Nanobody design against a Verrucomicrobiota Fido domain-containing protein

The target was a Fido domain-containing protein from Verrucomicrobiota.

Target sequence: MNEPNWITKEECLAFHSMLIAHFGGSDGMRDEGKLDASLNRPKQQLYYEQATLLQLAATYASGIVKSHPFMDGNKRTGLMTCQLFLESNGYLFEASEEEAALQIIALADCRLSDEQLTQWLEANCSKK

Starting nanobody (VHH), numbered sequentially along the chain: EVQLVESGGGLVQAGGSLRLSCVASGIDISYRVMAWYRQPPGNERDWVATIVLSMTSYADSVKGRFTVSRDNAKNTLYLQMNSLEPEDTATYYCWDLRHKIWGQGTLVTVSS

Predicted starting complex, target first:
């Protein structure tokens, strides 16, 4: 299996900083260890669980959204990390910002599972 | 090997405009955090602008005058600089966050 283009911690921190600048909120880190774990989990899934790219993307979003590594902006950072991972790995993200935000809110409220998010991504992303 | 090559610098009168280009090779910039920095003569490098996907961010000193953009088909990052001032005189560098790579820079000189 080819190595996907992973999202780095530095890239994720840059996403967060830009999102705070655009939308407001505190730009501090709440728990750096949770960020590290969230960014590493997709790699573990690929190597040990044979996950699909869509599953890996959902894991990026779920990890960041649910573990709250940042003071603010966890939902937006999780979504952007997920979207960028898919687009850098050969998918086109076709959902509107509003539709994607609703999924992420549901994920954060535990009304949407990681599996359901993966199914939503499959329906709303296409291979380029 | 990832390379970044800046161009478009030159001498321009205050109030003028320039567009800088940064052509990338060995990396697809469409999905990277890319930035412009500048180094005024005798000073440290200062952050100017950052772009990822459709999001952009600017230093306060350039906000409203400079626009960062990219052309994915040409794998090229741009910095449109308007209403230039002598304080904008610097060597301008593009930067790739992922590989921590600078270009060689392009000199912009703004005269009174």
């Amino acid at each position: 299996m080819n190595e996907p283009n992973w999202i780095t911690k530095e890239e994720c921190l840059a996403f967060h900083s830009m999102l705070i600048a655009h939308f407001g909120g505190s730009d501090g880190m709440r728990d750096e260890g949770k960020l590290d774990a969230s960014l590493n989990r997709p790699k573990q899934q690929l190597y040990y669980e044979q996950a699909t790219l869509l599953q890996l993307a959902a894991t990026y979003a779920s990890g960041i959204v649910k573990s709250h590594p940042f003071m603010d902006g966890n939902k937006r950072t999780g979504l952007m990390t997920c979207q960028l991972f898919l687009e850098s790995n050969g998918y086109l993200f076709e959902a509107s910002e509003e539709e994607a935000a609703l999924q992420i809110i549901a994920l954060a409220d535990c009304r949407l599972s990681d599996e359901q998010l993966t199914q939503w991504l499959e329906a709303n992303c296409s291979k380029k | 090997e990832v390379q970044l090559v800046e161009s478009g610098g030159g001498l321009v009168q205050a109030g003028g405009s320039l567009r800088l280009s940064c052509v990338a090779s060995g990396i697809d910039i469409s999905y990277r955090v890319m930035a412009w920095y500048r180094q005024p003569p005798g000073n440290e490098r200062d952050w100017v602008a950052t772009i990822v996907l459709s999001m952009t961010s600017y230093a306060d000193s350039v906000k409203g005058r400079f626009t960062v953009s990219r052309d994915n088909a040409k794998n090229t990052l741009y910095l449109q600089m308007n209403s230039l001032e002598p304080e904008d005189t610097a060597t301008y560098y593009c930067w790739d966050l992922r590989h921590k790579i600078w270009g060689q820079g392009t000199l912009v000189t703004v005269s009174s």

All structures, and all gains, losses and ties in binding, were computed rather than measured.

The first design put Val33→Ala on the binder; predicted affinity decreased sharply relative to the starting sequence. Val33, in CDR1, had rested against target Glu11, Ala14 and Phe15. With alanine, the nanobody could not be placed reliably, suggesting that a lone methyl group was too small to fill that space. The starting nanobody remained the parent sequence, the best so far and the basis for further mutations.

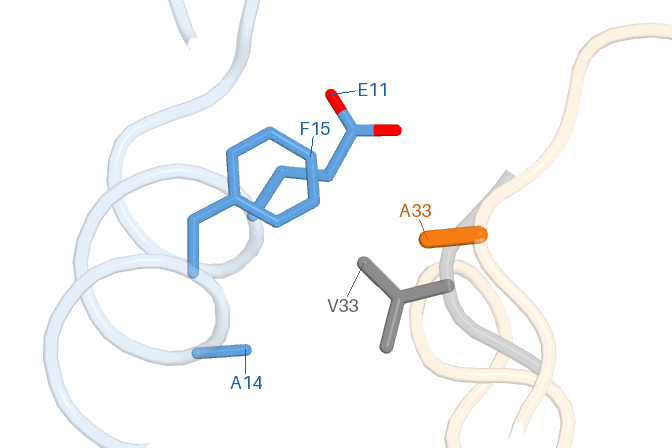
Val33→Ala beside target Glu11, Ala14 and Phe15, with the old side chain gray, the new one orange and target residues blue. These views use one predicted model apiece and draw its polar contacts as dashes; the discussion ignores those that don't recur across predictions.

The modeled complex suggested that Arg32→Ser + Thr56→Pro + Ser57→Glu left binding about the same as the parent sequence's. In CDR2, Glu57 kept the contact with target Met18 and reached Ala21, while Pro56 lost a backbone hydrogen bond to target His22. Ser32 gave up glancing contacts with target Asn5 and Glu11. Gains and losses may have canceled, and the mutations were not kept.

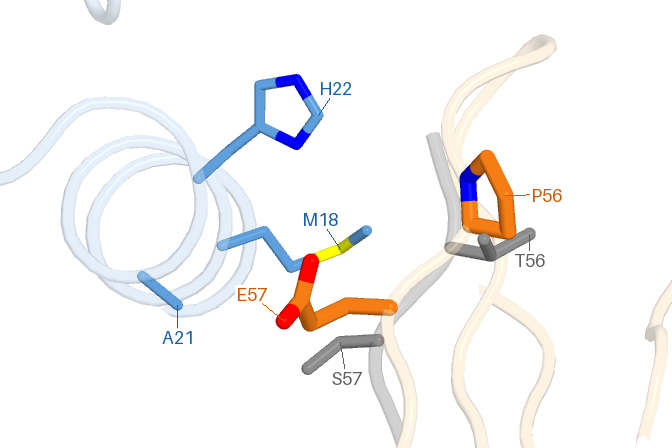
Ser57→Glu + Thr56→Pro with target Met18, Ala21 and His22.

For Met55→Leu, predicted binding went up. Both side chains at this CDR2 position nestled among Met18, Leu19, His22 and Met80, a largely hydrophobic patch on the target's helices. The unchanged contacts did not explain the gain, though leucine is less flexible and may have filled the site at a lower entropic cost. This design became the parent sequence.

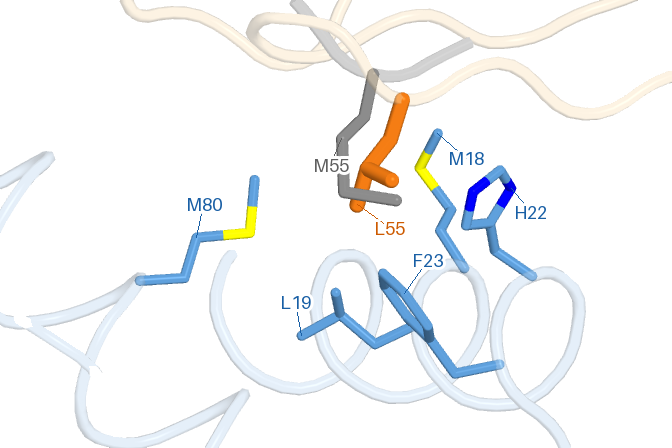
Met55→Leu among target Met18, Leu19, His22, Phe23 and Met80.

With Thr50→Asn + Leu55→Lys + Leu97→Arg on the binder, computed affinity fell far below that of the parent sequence. Thr50 had lain against target Met18, Leu55 in the hydrophobic patch, and CDR3 Leu97 against target Glu10 and Glu11. No dependable binding mode emerged, and the set was discarded. Burying a charged lysine was a plausible cause, but it was not tested alone.

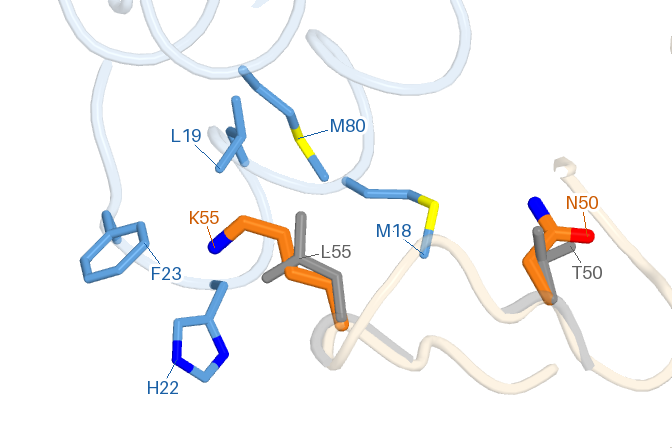
Leu55→Lys + Thr50→Asn laid onto the earlier design's pose, near target Met18, Leu19, His22 and Met80.

Modeling suggested that Val52→Glu + Leu53→Ile + Leu55→Phe greatly loosened binding. All three CDR2 residues had touched target Met80, with Val52 also meeting target Phe15, Met18 and Leu84. The variant's placement was uncertain, and it was dropped. A carboxylate in such oily surroundings, or crowding by the phenyl ring, could have been responsible.

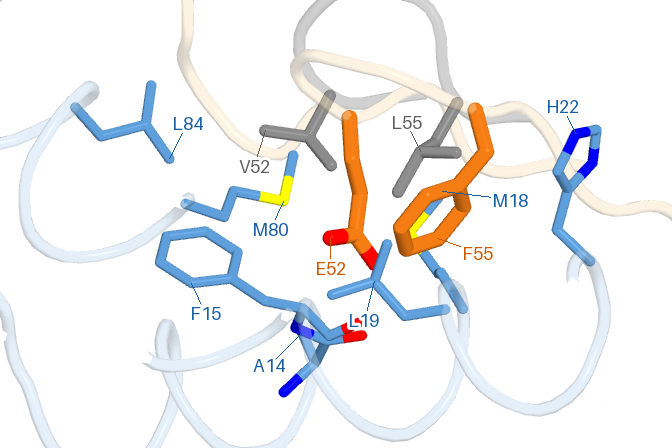
Leu55→Phe + Val52→Glu overlaid on the earlier design's pose, with target Phe15, Met18, His22, Met80 and Leu84.

For Ile29→Val + Thr56→Ile, modeled binding went up. Binder residue 29, in CDR1, had no lasting target contact in either form. Thr56 had only grazed target Met18 in the parent sequence, whereas Ile56 regained the backbone hydrogen bond to target His22. Meanwhile, binder Val33 and Val52 both lost target Phe15, and Val33 also lost Ala14. The loops may have settled differently, but neither mutation could be credited alone. Both were carried forward.

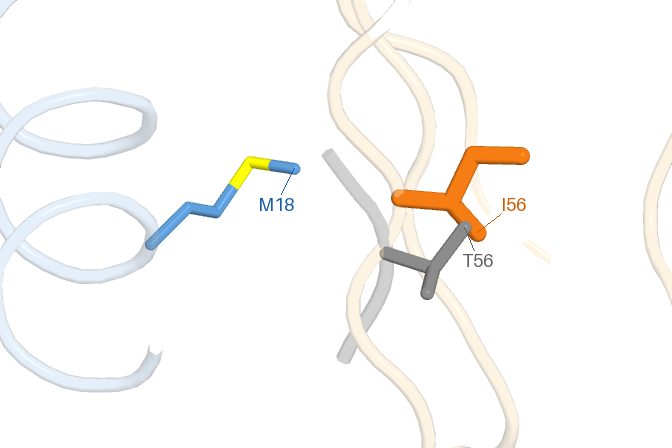
Thr56→Ile next to target Met18.

The next design put Arg32→His + Ser57→Asp + His99→Asn on the binder; predicted affinity increased relative to the parent sequence. His32 just brushed target Glu11, Asp57 lay against target Met18 as serine had, and CDR3 position 99 still made no stable contact. Binder Arg98 gained packing against target Glu11 but lost Thr8, and the hydrogen bonds to target Trp6 and His22 disappeared. These contacts offered no clear reason for the improvement. All three mutations joined the parent sequence.

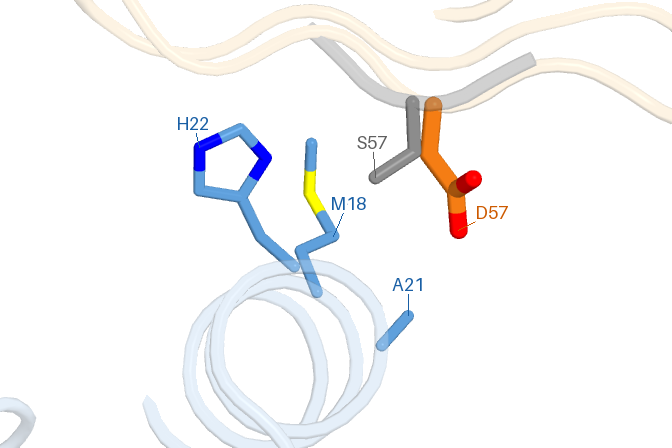
Ser57→Asp beside target Met18, Ala21 and His22.

The model indicated that Thr50→Ser + Asp57→Tyr + Leu97→Met severely weakened binding. Binder Thr50 and Asp57 had both leaned on target Met18, and Leu97 on target Glu11. Shrinking one neighbor of that methionine while enlarging another may have spoiled the fit, although there was no trustworthy complex to inspect. The parent sequence was retained.

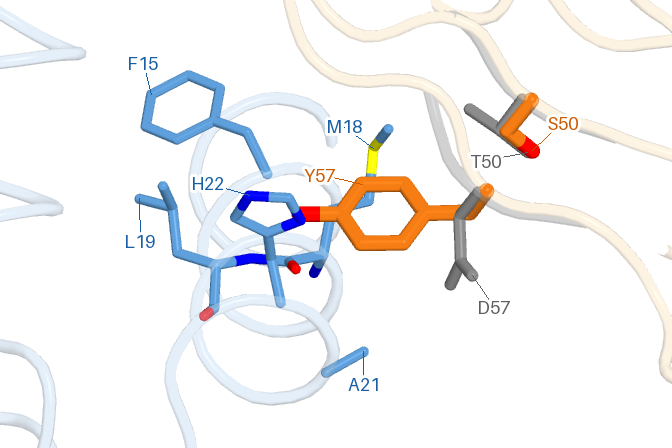
Asp57→Tyr + Thr50→Ser superimposed on the earlier design's pose, with target Phe15, Met18, Ala21 and His22.

For Tyr31→Gln + Thr50→Phe + Val52→Phe, expected binding went down steeply. Tyr31, in CDR1, had covered target Glu87 and Ser88 and hydrogen-bonded to Lys128, while binder Thr50 and Val52 both met target Met18. The variant had no convincing bound arrangement and was set aside. Two added rings may have overfilled the space around that methionine, and removing the tyrosine may have added to the cost.

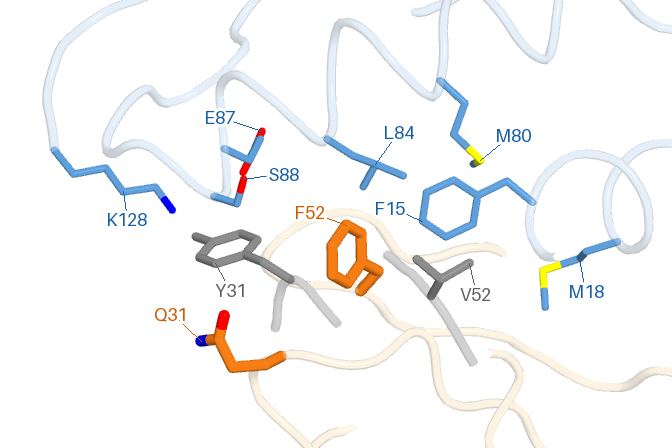
Val52→Phe + Tyr31→Gln with target Met18, Met80, Leu84, Glu87, Ser88 and Lys128.

With Leu55→Ile on the binder, computed affinity decreased relative to the parent sequence. Isoleucine still touched target Met18, Leu19 and Met80 but missed His22. Binder Val52 also lost target Met80, and new contacts with target Phe15 and Leu84 did not compensate. Since the two side chains are isomers, shape seemed to matter here as well as hydrophobicity, with branching next to the backbone fitting less well. Leu55 stayed.

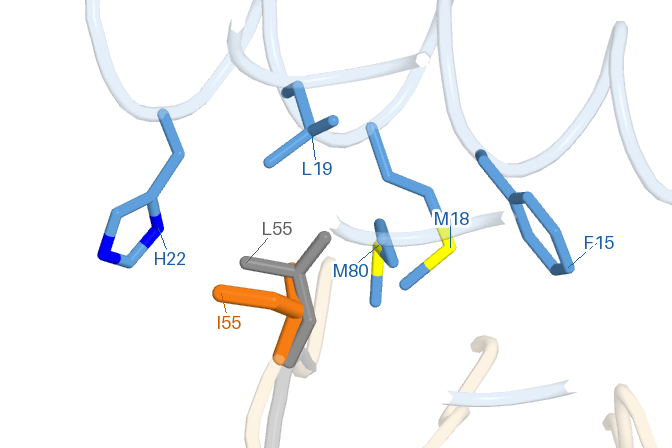
Leu55→Ile among target Phe15, Met18, Leu19, His22 and Met80.

Modeling suggested that Tyr31→Trp + Ile51→Pro + Leu53→Phe made binding much looser. Tyr31 had sat on target Glu87 and Ser88, and Leu53 on target Met80, Gln83 and Leu84, while Ile51 only skimmed target Met18. The variant could not be positioned with confidence and was rejected. Proline may have distorted the strand leading into the CDR2 loop, or the larger rings may not have fitted.

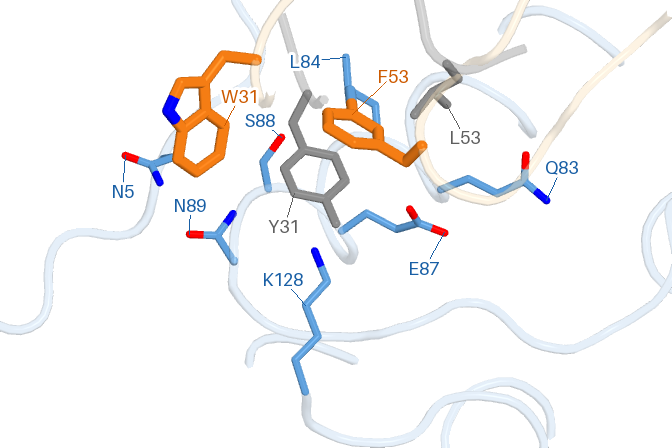
Tyr31→Trp + Leu53→Phe near target Gln83, Leu84, Glu87, Ser88 and Lys128.

For Leu53→Phe + Ile56→Arg, predicted binding went down. Phe53 met the same target residues as leucine, Met80, Gln83 and Leu84, and position 56 remained at the fringe of target Met18. Despite some new contacts elsewhere, binder Val52 lost target Met80 and Leu84. The ring may have displaced its neighbor, though an effect of the arginine could not be excluded. Neither mutation was kept.

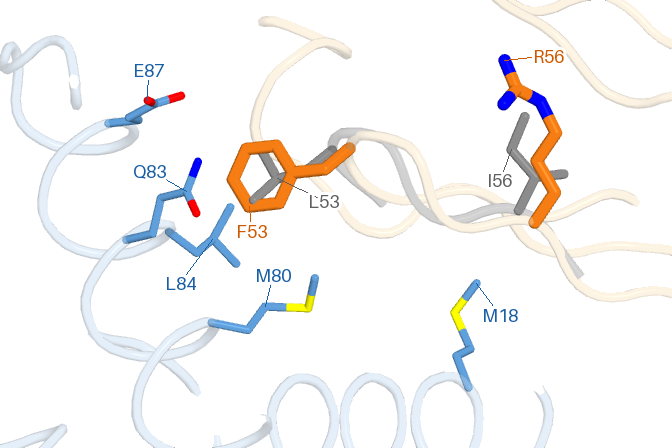
Leu53→Phe + Ile56→Arg with target Met18, Met80, Gln83 and Leu84.

Another design put Ser54→Lys + Leu97→Val + Arg98→His on the binder; modeled affinity increased over the parent sequence. In CDR3, His98 replaced arginine's salt bridge to target Glu11 with a hydrogen bond and also lay against target Thr8. Val97 touched target Glu10 as well as Glu11, while position 54 still had no steady partner. Binder Val33 gained a backbone hydrogen bond to target Glu11, and binder Lys100 gained packing against target Glu10. Smaller side chains may have let CDR3 sit closer to this acidic pair. The three mutations, whose effects were not separated, entered the parent sequence.

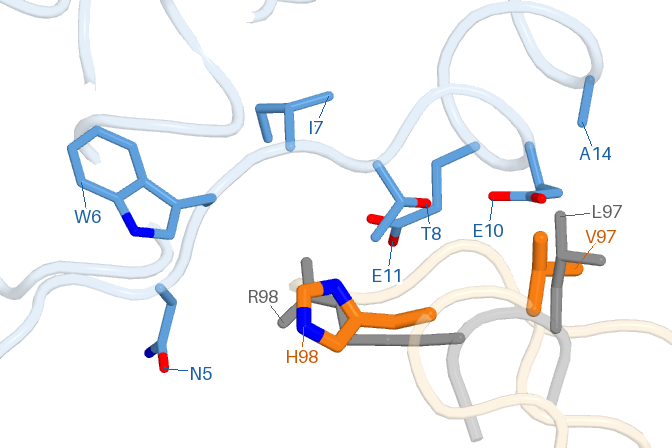
Arg98→His + Leu97→Val beside target Trp6, Thr8, Glu10 and Glu11.

The model suggested that Tyr31→Arg + Val33→Pro + Asp57→Pro loosened binding drastically. The original residues had contacted target Glu87 and Ser88, Glu11, and Met18, respectively, and no reliable complex was obtained without them. Proline restricts the backbone and lacks an amide hydrogen, so it may have disrupted the bond from binder residue 33 to target Glu11. The other mutations could also have contributed, and all were discarded.

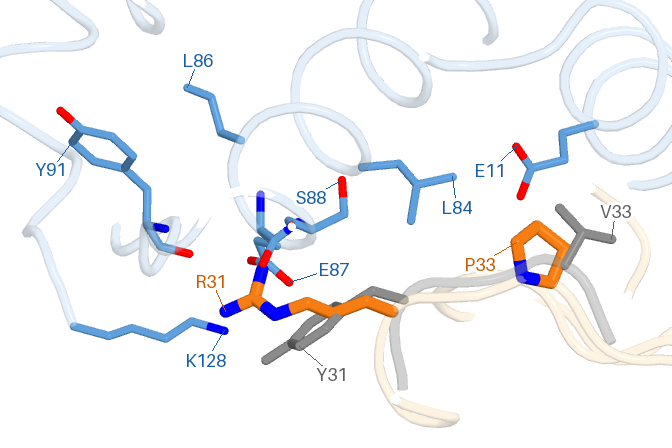
Tyr31→Arg + Val33→Pro laid onto the earlier design's pose, near target Glu11, Leu84, Glu87 and Ser88.

For Tyr31→Pro, computed binding went down. Tyrosine had spanned target Glu87 and Ser88, whereas proline reached only Glu87. The broad aromatic side chain probably covered this stretch of helix better, and proline may also have constrained CDR1. Tyr31 was retained.

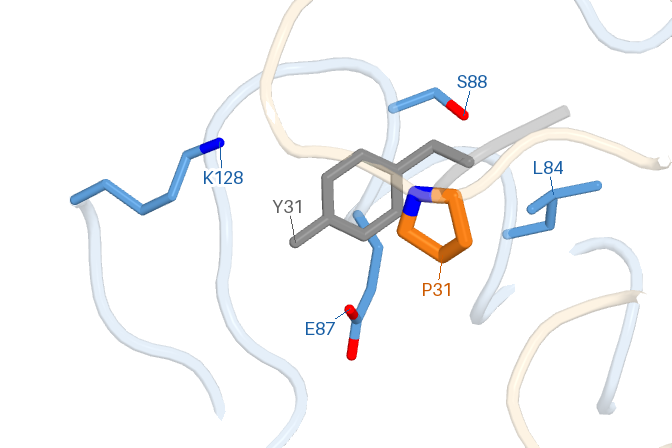
Tyr31→Pro with target Leu84, Glu87, Ser88 and Lys128.

With Leu55→Gln on the binder, predicted affinity decreased relative to the parent sequence. Glutamine kept target Met80 but lost Met18, Leu19 and His22. Its polar amide was presumably a poor match for the mostly nonpolar patch, and the mutation was dropped.

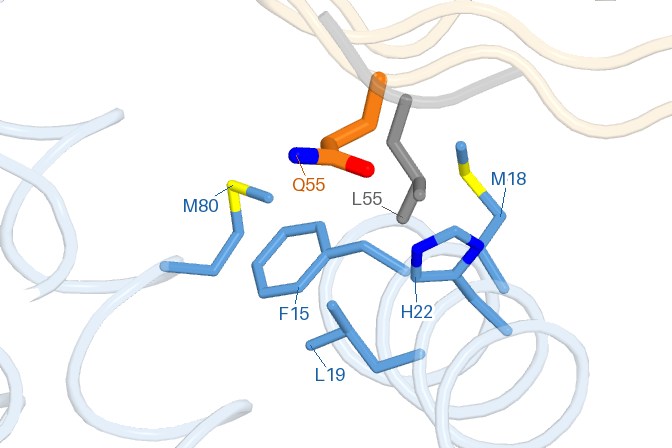
Leu55→Gln among target Phe15, Met18, Leu19, His22 and Met80.

Modeling indicated that Tyr31→Arg + Ile51→Glu + Leu53→Val made binding far weaker. Tyr31 had rested on target Glu87 and Ser88 and Leu53 on target Gln83 and Leu84, with Ile51 hardly reaching the target. The variant's position was unresolved, and it was not adopted. Lost packing, or a charge at position 51 unsettling the nanobody's own fold, were possible causes.

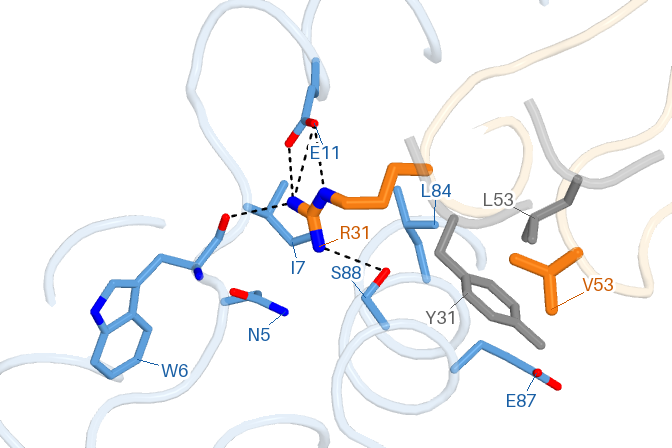
Tyr31→Arg + Leu53→Val near target Glu11, Leu84, Glu87 and Ser88.

The best design overall carried Ile29→Val + Arg32→His + Ser54→Lys + Met55→Leu + Thr56→Ile + Ser57→Asp + Leu97→Val + Arg98→His + His99→Asn. It was predicted to bind far better than the starting nanobody, with a confidently modeled interface.

Final sequence: EVQLVESGGGLVQAGGSLRLSCVASGIDVSYHVMAWYRQPPGNERDWVATIVLKLIDYADSVKGRFTVSRDNAKNTLYLQMNSLEPEDTATYYCWDVHNKIWGQGTLVTVSS

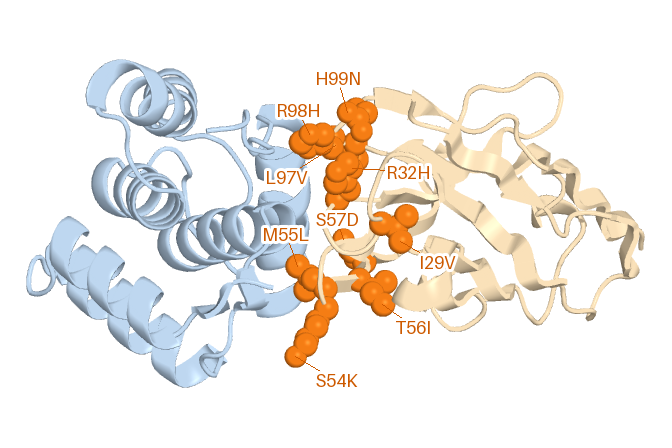
The whole final complex, with the target pale blue, the binder pale orange and side chains that differ from the start as orange spheres.

The predictions favored a binder whose CDR2 laid modestly sized, mostly aliphatic side chains on the target's hydrophobic helical surface. The clearest preference was at binder position 55, facing target Met18, Leu19, His22 and Met80, where leucine beat methionine, isoleucine and glutamine in single comparisons. Binder Thr50, Val52 and Asp57 surrounded target Met18, and binder Val52 and Leu53 covered target Leu84. In CDR1, aromatic Tyr31 was preferred to proline against target Glu87 and Ser88, and Val33 was strongly preferred to alanine. The target's Glu10 and Glu11 were best served by a CDR3 with compact Val97, hydrogen-bonding His98 and positively charged Lys100, which formed a salt bridge to Glu10, although the first two arrived together and Lys100 was never varied.

The predictions argued against shrinking binder residue 33 or making residue 55 polar or beta-branched. They also disfavored designs with aromatic rings at 50, 52, 53, 55 or 57, charges at 31, 51, 52 or 55, or proline at 33 or 51, though those warnings rested only on combined mutations.